Student: The target is an LCCL domain-containing protein from Spirochaetia: MRIKWILPILSVVALAACGPKPIDVQCTDSVQKIKTMTEGKNEFAVKCPAGCGQGSIWGTDIYTTDSSICKAALHAGVIKQDGGKVSVELLPGQDSYEGSERNGVTTSSWPSYGSSFKVK

The starting nanobody is: QVQLQESGGGLVQAGGSLRLSCAVSGITVTTADMYWYRQAPGKQRELVAIIPLDGYTRYADSAKGRFTISRDNTKNTVYLQMDNLKPEDTAVYYCNAFRRNVHYWGQGTQVTVSS

This is the structural model for those sequences.
């Protein structure tokens, strides 16, 4: 009577935690321009190319949704000139937005605007 | 030393037009965000228009479609063309330059719109 030792091969499938794929954006793209790509989510990621610094930007830390996302990310210090992934959180509008010069980026002041975002 | 000097204010009837000028010295207008603000008696100062570094102008809702901000880089001067003026446009109008986290103000020019 031959006893066969069958060792079960435990295949450990490493489940990579895949977050949502970042939206590829251009340096001047705003939340408003890419709105159809966000699937109505209030939080999403974008991928900023290198060398961004173009476009309009309004506010400090909290920006109007027609501001350039990647320029806002440079201003906030979330990315540097090499670009990268930026998490965007949508926020209600504010009655004022104060401009500033930060991280080599100048933003402009604006009074009331209907919707906002921040980056992280 | 940065100086801003507004001119072109005055008395005008409703439906009329005025052009305000802001002569700037000590900085180049292309190196600053340039604003027009106004303040009516008993009210808080409010932003009217901006021409930022990138040149993309924006207007407060009260001014949109009636006012135009522009700059002449060769004269180092910013303008506010005001059309279809209303009595509620009556205010002191201020030019402002924002550069390196500092706001520079002019002395203001009075605009009075009669009905």
């Amino acid at each position: 009577m031959r006893i066969k030792w069958i060792l079960p091969i435990l295949s450990v499938v490493a489940l990579a935690a895949c977050g949502p794929k970042p939206i590829d954006v251009q340096c001047t793209d705003s939340v408003q321009k890419i709105k159809t790509m966000t699937e109505g989510k209030n939080e999403f990621a974008v991928k900023c190319p290198a060398g961004c610094g173009q476009g309009s930007i309004w506010g400090t830390d909290i920006y109007t949704t027609d501001s350039s996302i990647c320029k806002a990310a440079l201003h906030a210090g979330v990315i540097k000139q090499d670009g990268g992934k930026v998490s965007v959180e949508l926020l209600p509008g504010q009655d004022s937005y104060e401009g500033s010069e930060r991280n080599g980026v100048t933003t402009s002041s604006w009074p009331s605007y209907g919707s906002s975002f921040k980056v992280k | 030393q940065v100086q801003l000097q507004e001119s072109g204010g005055g008395l005008v009837q409703a439906g009329g037009s005025l052009r305000l000028s802001c002569a700037v010295s000590g900085i180049t207008v292309t190196t600053a965000d340039m604003y027009w603000y106004r303040q009516a008696p008993g009210k808080q100062r409010e932003l009217v228009a901006i021409i930022p570094l990138d040149g993309y102008t924006r207007y407060a809702d009260s001014a949109k479609g009636r006012f135009t901000i522009s700059r002449d880089n060769t004269k180092n001067t910013v303008y506010l063309q005001m059309d279809n003026l209303k009595p509620e446009d009556t205010a002191v109008y201020y030019c402002n330059a924002f550069r390196r986290n500092v706001h520079y103000w002019g002395q203001g020019t009075q605009v009075t719109v009669s009905s």

Tutor: All structures and binding effects here are computed by a model, not measured in a laboratory.

Student: Numbering each chain sequentially, what does F98L in the binder's CDR3 do?

Tutor: F98 rests against the target's G99 and S100. With leucine there, the variant scores far below the starting design, and the model cannot place it reliably. A broad, flat ring probably covers this stretch of loop better than a branched side chain does.

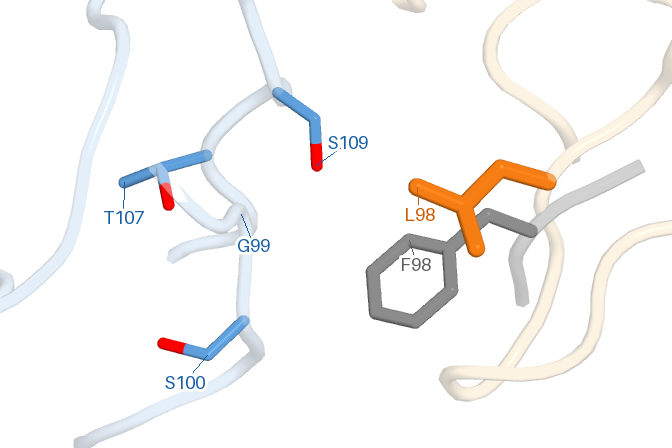
Binder change F98L near target G99, S100, T107 and S109, with the old side chain gray, the new one orange and target residues blue. Throughout, dashed lines are the polar contacts of just the one model drawn; a bond that most other predictions lack is treated as absent in the text.

Student: What about I50L with L53I, both in CDR2?

Tutor: I50 lies against the target's W58 and W110, and L53 against its T106. The modelled interaction gets weaker, with no dependable placement. Both changes keep the side chain hydrophobic but move its branch point, so shape may matter, though neither can be blamed individually.

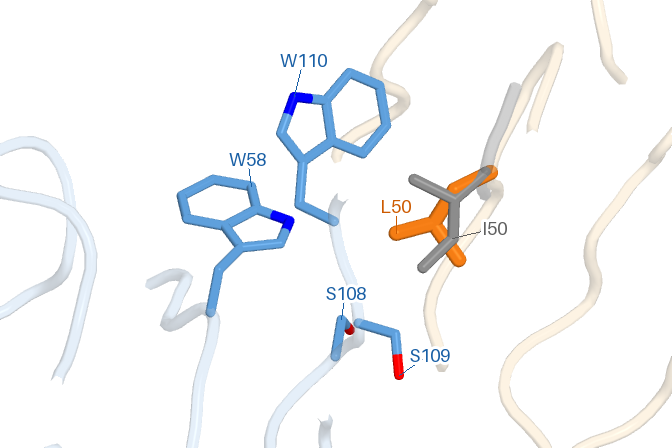
Binder change I50L near target W58, S108, S109 and W110.

Student: And R58K, F98R and N101S together?

Tutor: R58, in CDR2, lies against the target's W58, W110 and Y113 and forms a salt bridge with its D66. F98 covers target G99 and S100, while N101 in CDR3 touches target E101 and hydrogen-bonds to its backbone. This combination is expected to hurt, and its position is uncertain. Lysine keeps the charge but lacks arginine's flat end group, which suits aromatic neighbours. That is only one possible cause among these changes.

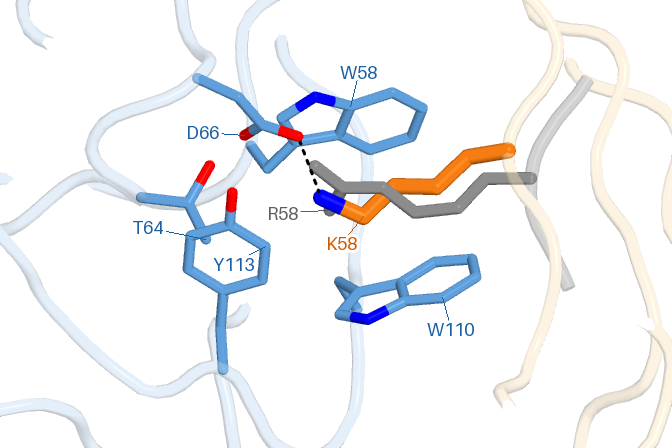
Binder change R58K near target W58, D66, W110 and Y113.

Student: How does D33N, Y56F and R58G fare?

Tutor: D33, in CDR1, hydrogen-bonds to target S108. Y56, in CDR2, only grazes target S56 and W58, and R58 has its salt bridge and aromatic contacts. The variant is predicted to bind more weakly, with no trustworthy arrangement. Glycine removes the whole arginine side chain, a plausible cause that could mask whatever the other changes do.

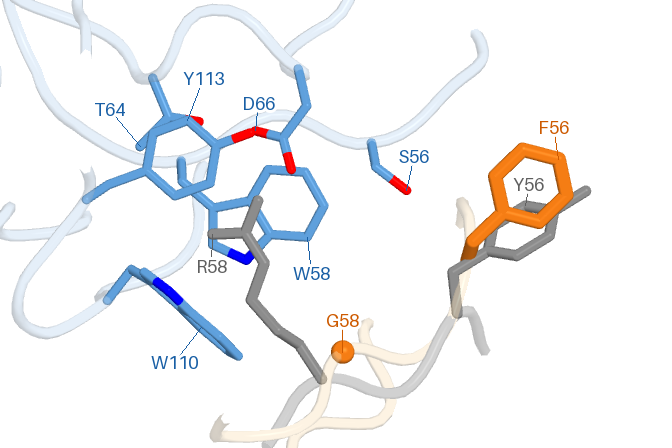
Binder changes R58G and Y56F near target S56, W58, D66 and W110.

Student: What happens with D33E, P52A and L53R?

Tutor: D33 bonds to the target's S108, P52 in CDR2 brushes that same serine, and L53 leans on target T106. The predicted effect is roughly neutral, so the starting design stays. E33 keeps the S108 bond and reaches T106, A52 still brushes S108, and R53 touches and hydrogen-bonds to T106. Binder Y56 settles against target W58, but binder D54 loses its hydrogen bonds to target S56. Gains and losses may cancel.

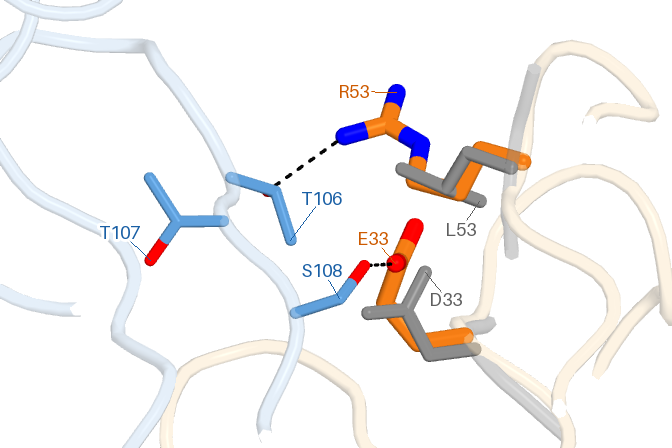
Binder changes D33E and L53R near target T106, T107 and S108.

Student: And D33N by itself?

Tutor: The aspartate's partner is target S108. This variant scores far above the starting design and becomes the current lead. N33 keeps that hydrogen bond and adds one to the backbone of target T107. Asparagine is about the same size, but it is uncharged and can donate hydrogen bonds as well as accept them, which probably suits this loop. Its benefit was apparently hidden when it came with Y56F and R58G.

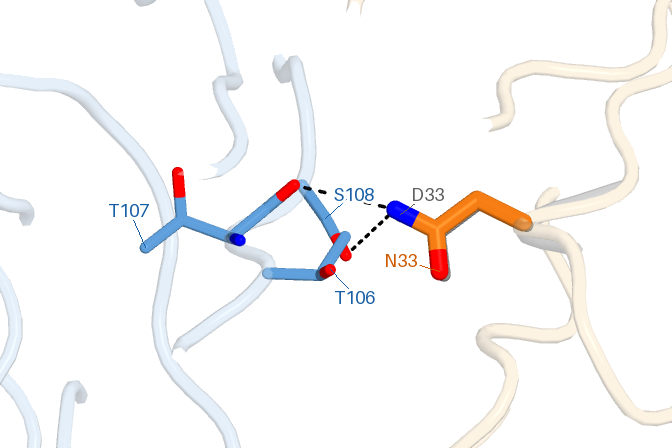
Binder change D33N near target T106, T107 and S108.

Student: With N33 carried forward, what do R58Y and F98L do?

Tutor: In the current lead, R58 contacts the target's W58, W110 and D66, and F98 its G99, S100 and T106. The modelled interaction gets much weaker, and no placement is convincing. Tyrosine cannot form the salt bridge, but F98L was already very costly alone, so this says little about tyrosine itself.

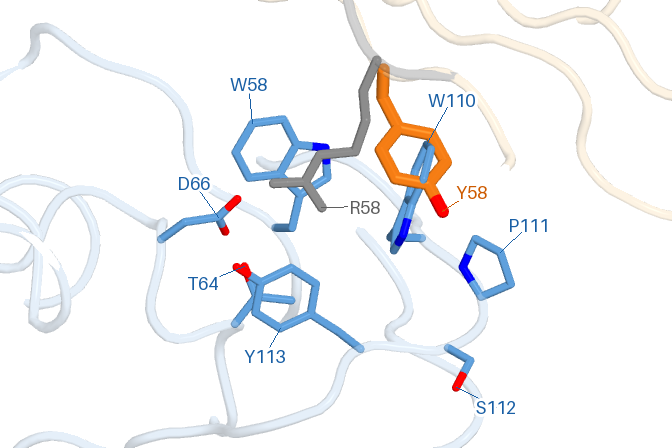
Binder change R58Y, laid onto the earlier design's pose, near target W58, D66, W110 and Y113.

Student: What about L53R with R100G?

Tutor: L53 touches target T106. R100, in CDR3, hydrogen-bonds to target E101 through its own backbone. The pair is predicted to bind more tightly and becomes the current lead. R53 still touches T106, and G100 keeps the backbone bond, which needs no side chain. The contacts do not explain the gain or show which change supplies it.

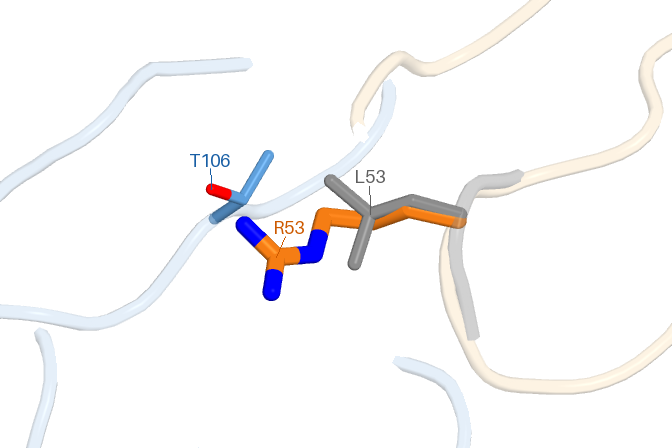
Binder change L53R near target T106.

Student: On top of N33, R53 and G100, how do Y56I and R58F do?

Tutor: Y56 now lies against target S56 and bonds to it through the binder's backbone, while R58 still meets target W58, W110 and D66. The predicted effect is strongly negative, and the model finds no reliable fit. Phenylalanine could in principle stack with tryptophans, but it offers D66 no charge. Y56I may contribute too.

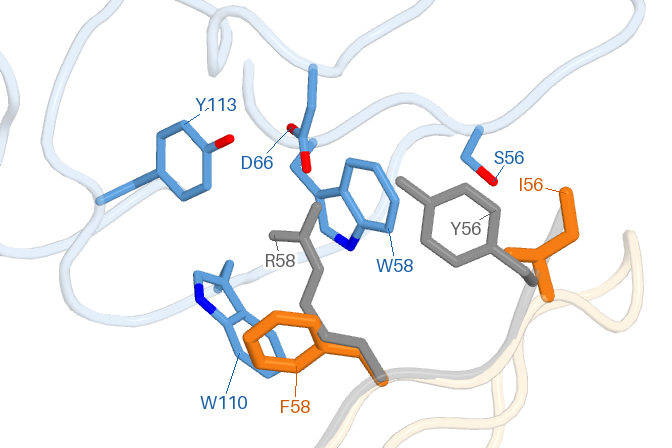
Binder changes R58F and Y56I, laid onto the earlier design's pose, near target S56, W58, D66 and W110.

Student: And R58I with G100N?

Tutor: R58 joins the target's tryptophans and D66, and G100 makes the backbone bond to target E101. This variant scores far below the current lead, with its position unresolved. Isoleucine has neither arginine's reach nor its charge, which may explain the drop, although G100N cannot be cleared.

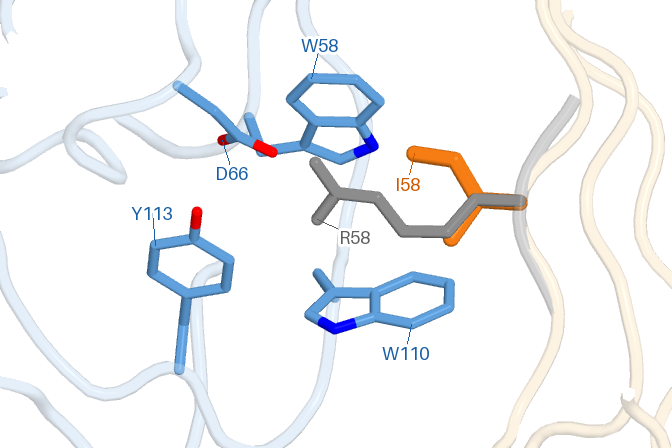
Binder change R58I, laid onto the earlier design's pose, near target W58, D66, W110 and Y113.

Student: What does F98H do alone?

Tutor: F98 covers the target's G99 and S100. Histidine is expected to hurt. H98 still touches G99 but no longer S100, and binder N101 loses its close fit against target E101, although binder R53 gains a hydrogen bond to target T106. A smaller, more polar ring seems to preserve the docking, which leucine did not, while covering the loop less well than phenylalanine.

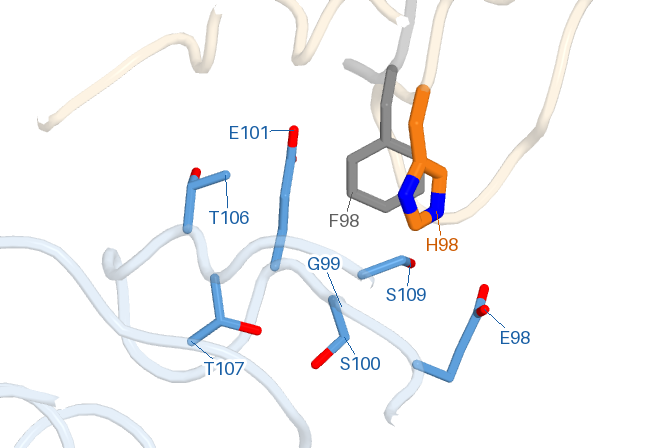
Binder change F98H near target G99, S100, E101 and T106.

Student: How about Y56I, F98T and G100T?

Tutor: Y56 contacts target S56, F98 lies on target G99 and S100, and G100 bonds to target E101. The variant is predicted to bind far more weakly and cannot be positioned with confidence. Losing the ring at position 98 fits the earlier results, but the other changes may add to the cost.

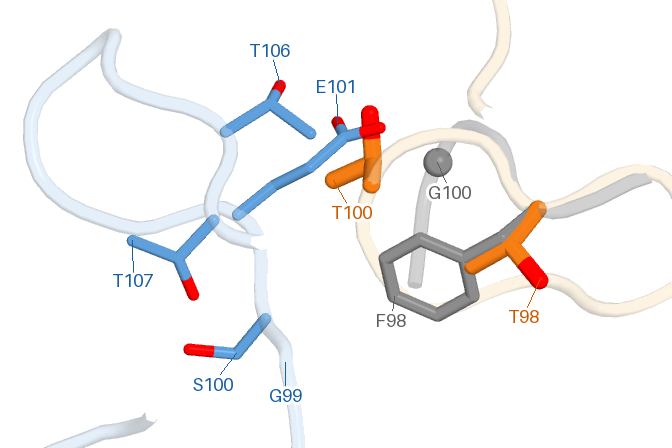
Binder changes F98T and G100T, laid onto the earlier design's pose, near target G99, S100, E101 and T106.

Student: And D54T, R58Y and F98Y?

Tutor: In the current lead, D54 in CDR2 forms a salt bridge with K71 on a target helix. R58 pairs with target D66 beside the tryptophans, and F98 covers target G99 and S100. The modelled interaction weakens sharply, leaving no credible arrangement. Removing the charges behind both salt bridges is a likely reason, so tyrosine at 98 cannot be judged separately.

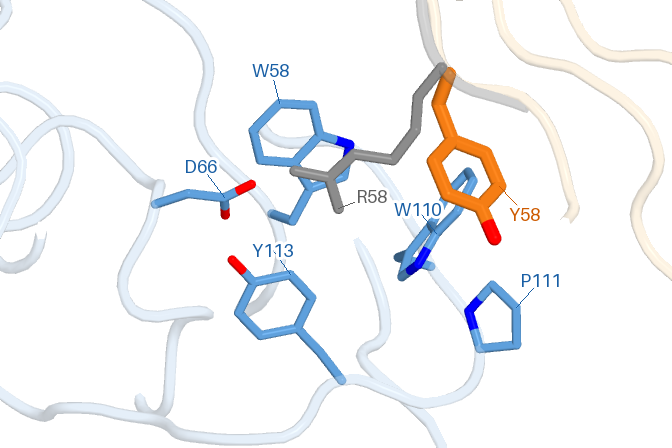
Binder change R58Y, laid onto the earlier design's pose, near target W58, D66, W110 and P111.

Student: What happens with N33V and G100S?

Tutor: N33 hydrogen-bonds to target S108 and the T107 backbone, and G100 to target E101. Here the predicted effect is negative. V33 only skims target T106, T107 and S108, whereas the binder's new S100 keeps the backbone bond. Binder D54 also trades its salt bridge with target K71 for hydrogen bonds to target S56. Valine's side chain cannot hydrogen-bond, making it the likelier cause, though it is not isolated.

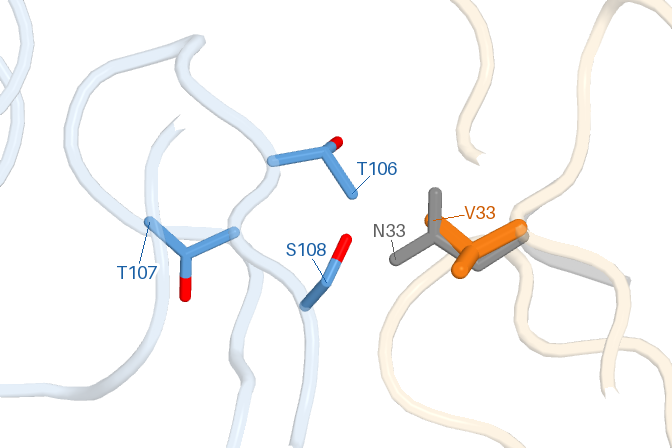
Binder change N33V near target T106, T107 and S108.

Student: And R58P alone?

Tutor: R58 lies against the target's W58 and W110 and pairs with its D66. Proline is expected to hurt greatly, and the model cannot settle on a placement. This loss belongs to position 58 alone. Proline cannot supply the arginine's contacts, but it may also distort the binder's backbone, so the cost need not all come from the salt bridge.

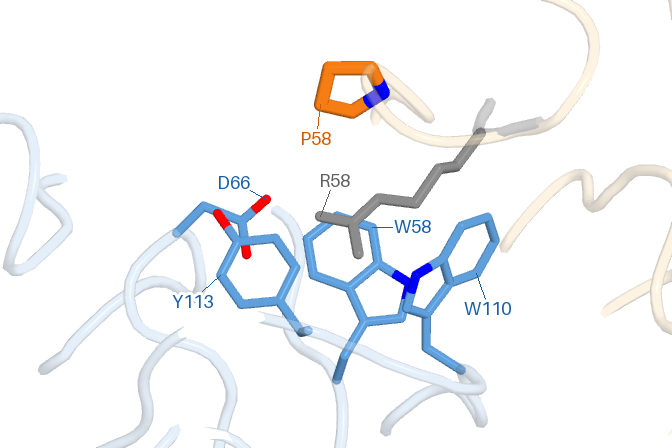
Binder change R58P, laid onto the earlier design's pose, near target W58, D66, W110 and Y113.

Student: What about R53K, G55S and Y56N, all in CDR2?

Tutor: R53 touches target T106. The binder's G55 just grazes the target's G55 and S56, and Y56 rests on that serine with a backbone hydrogen bond. The modelled interaction gets stronger, making this the current lead. K53 both touches and hydrogen-bonds to T106, and S55 fits against target S56, while N56 barely reaches it. The new contacts may outweigh those given up by tyrosine, but the credit belongs to the set.

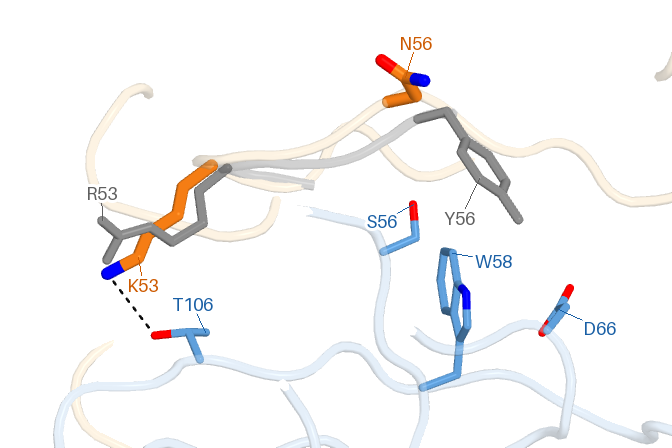
Binder changes Y56N and R53K near target S56, W58, D66 and T106.

Student: Keeping K53, S55 and N56, how do Y35G, P52T and R58K fare?

Tutor: Y35, in CDR1, lies against target S109 and hydrogen-bonds to its backbone. P52 brushes target S108, and R58 retains its tryptophan and D66 contacts. The variant scores far below the current lead, without a reliable placement. Glycine strips away the tyrosine side chain, and lysine may be an imperfect substitute for arginine, but their shares are unknown.

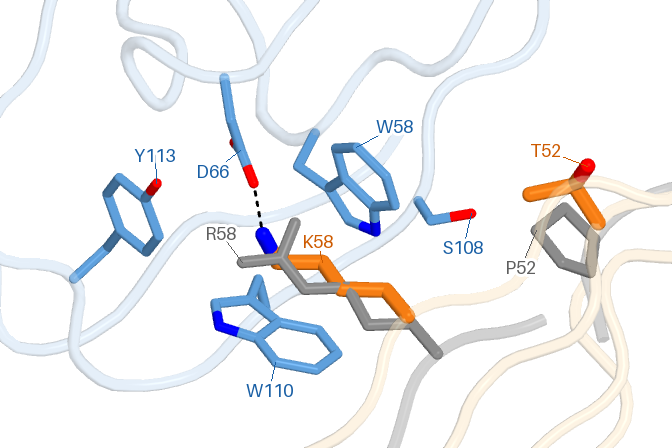
Binder changes R58K and P52T near target W58, D66, S108 and W110.

Student: And G100L with N101S?

Tutor: Both residues meet target E101: G100 through its own backbone, and N101 by direct contact and a hydrogen bond to the glutamate's backbone. This pair is predicted to bind more weakly. L100 keeps its backbone bond, but S101 loses the hydrogen bond and hardly touches E101. Serine is probably too short, although leucine could also play a part.

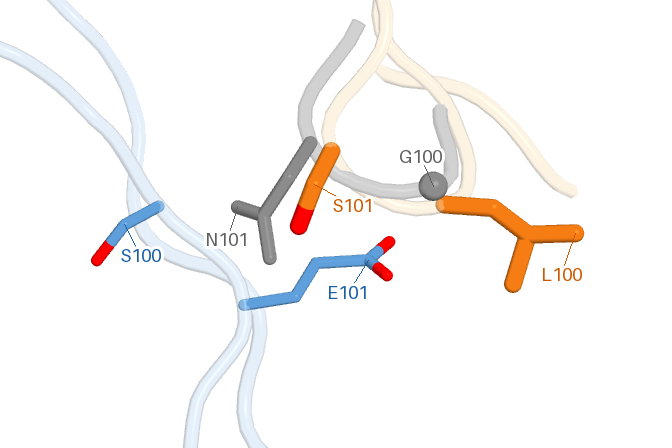
Binder changes N101S and G100L near target S100 and E101.

Student: Which design comes out best overall?

Tutor: The one carrying D33N, L53K, G55S, Y56N and R100G. It scores far above the starting design, and its interface is modelled with confidence. Its sequence is: QVQLQESGGGLVQAGGSLRLSCAVSGITVTTANMYWYRQAPGKQRELVAIIPKDSNTRYADSAKGRFTISRDNTKNTVYLQMDNLKPEDTAVYYCNAFRGNVHYWGQGTQVTVSS

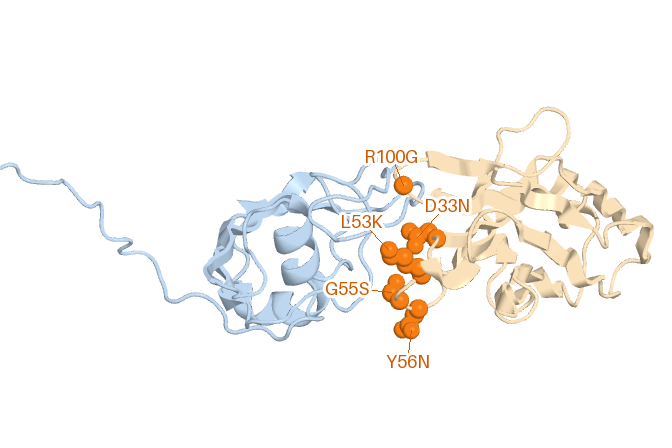
The whole final complex, with the target pale blue, the binder pale orange and side chains that differ from the start as orange spheres.

Student: So what does this target want from a binder?

Tutor: The predictions favor a close fit to its loops. The clearest gain comes from asparagine at binder position 33, a neutral amide that bonds to target T107 and S108. They favor phenylalanine at 98, over target G99, S100 and T106, and arginine at 58, against target W58 and W110 and paired with D66. Every variant replacing either of those scores lower, though most carry other changes too.

With less direct evidence, they favor keeping binder Y35 on target S109, hydrophobic I50 beside the tryptophans, acidic D54 opposite target K71, and N101 against target E101. Framework L47 touches target W110 and P111 but is never varied. There is more freedom at binder positions 53, 55 and 56, where lysine, serine and asparagine are favored as a set. Position 100 bonds through its backbone, and glycine suffices.

The predictions argue against proline at 58, leucine or histidine at 98 and, less certainly, valine at 33 or serine at 101. Even conservative changes deserve caution wherever the modelled interface depends on a side chain's shape, reach or charge.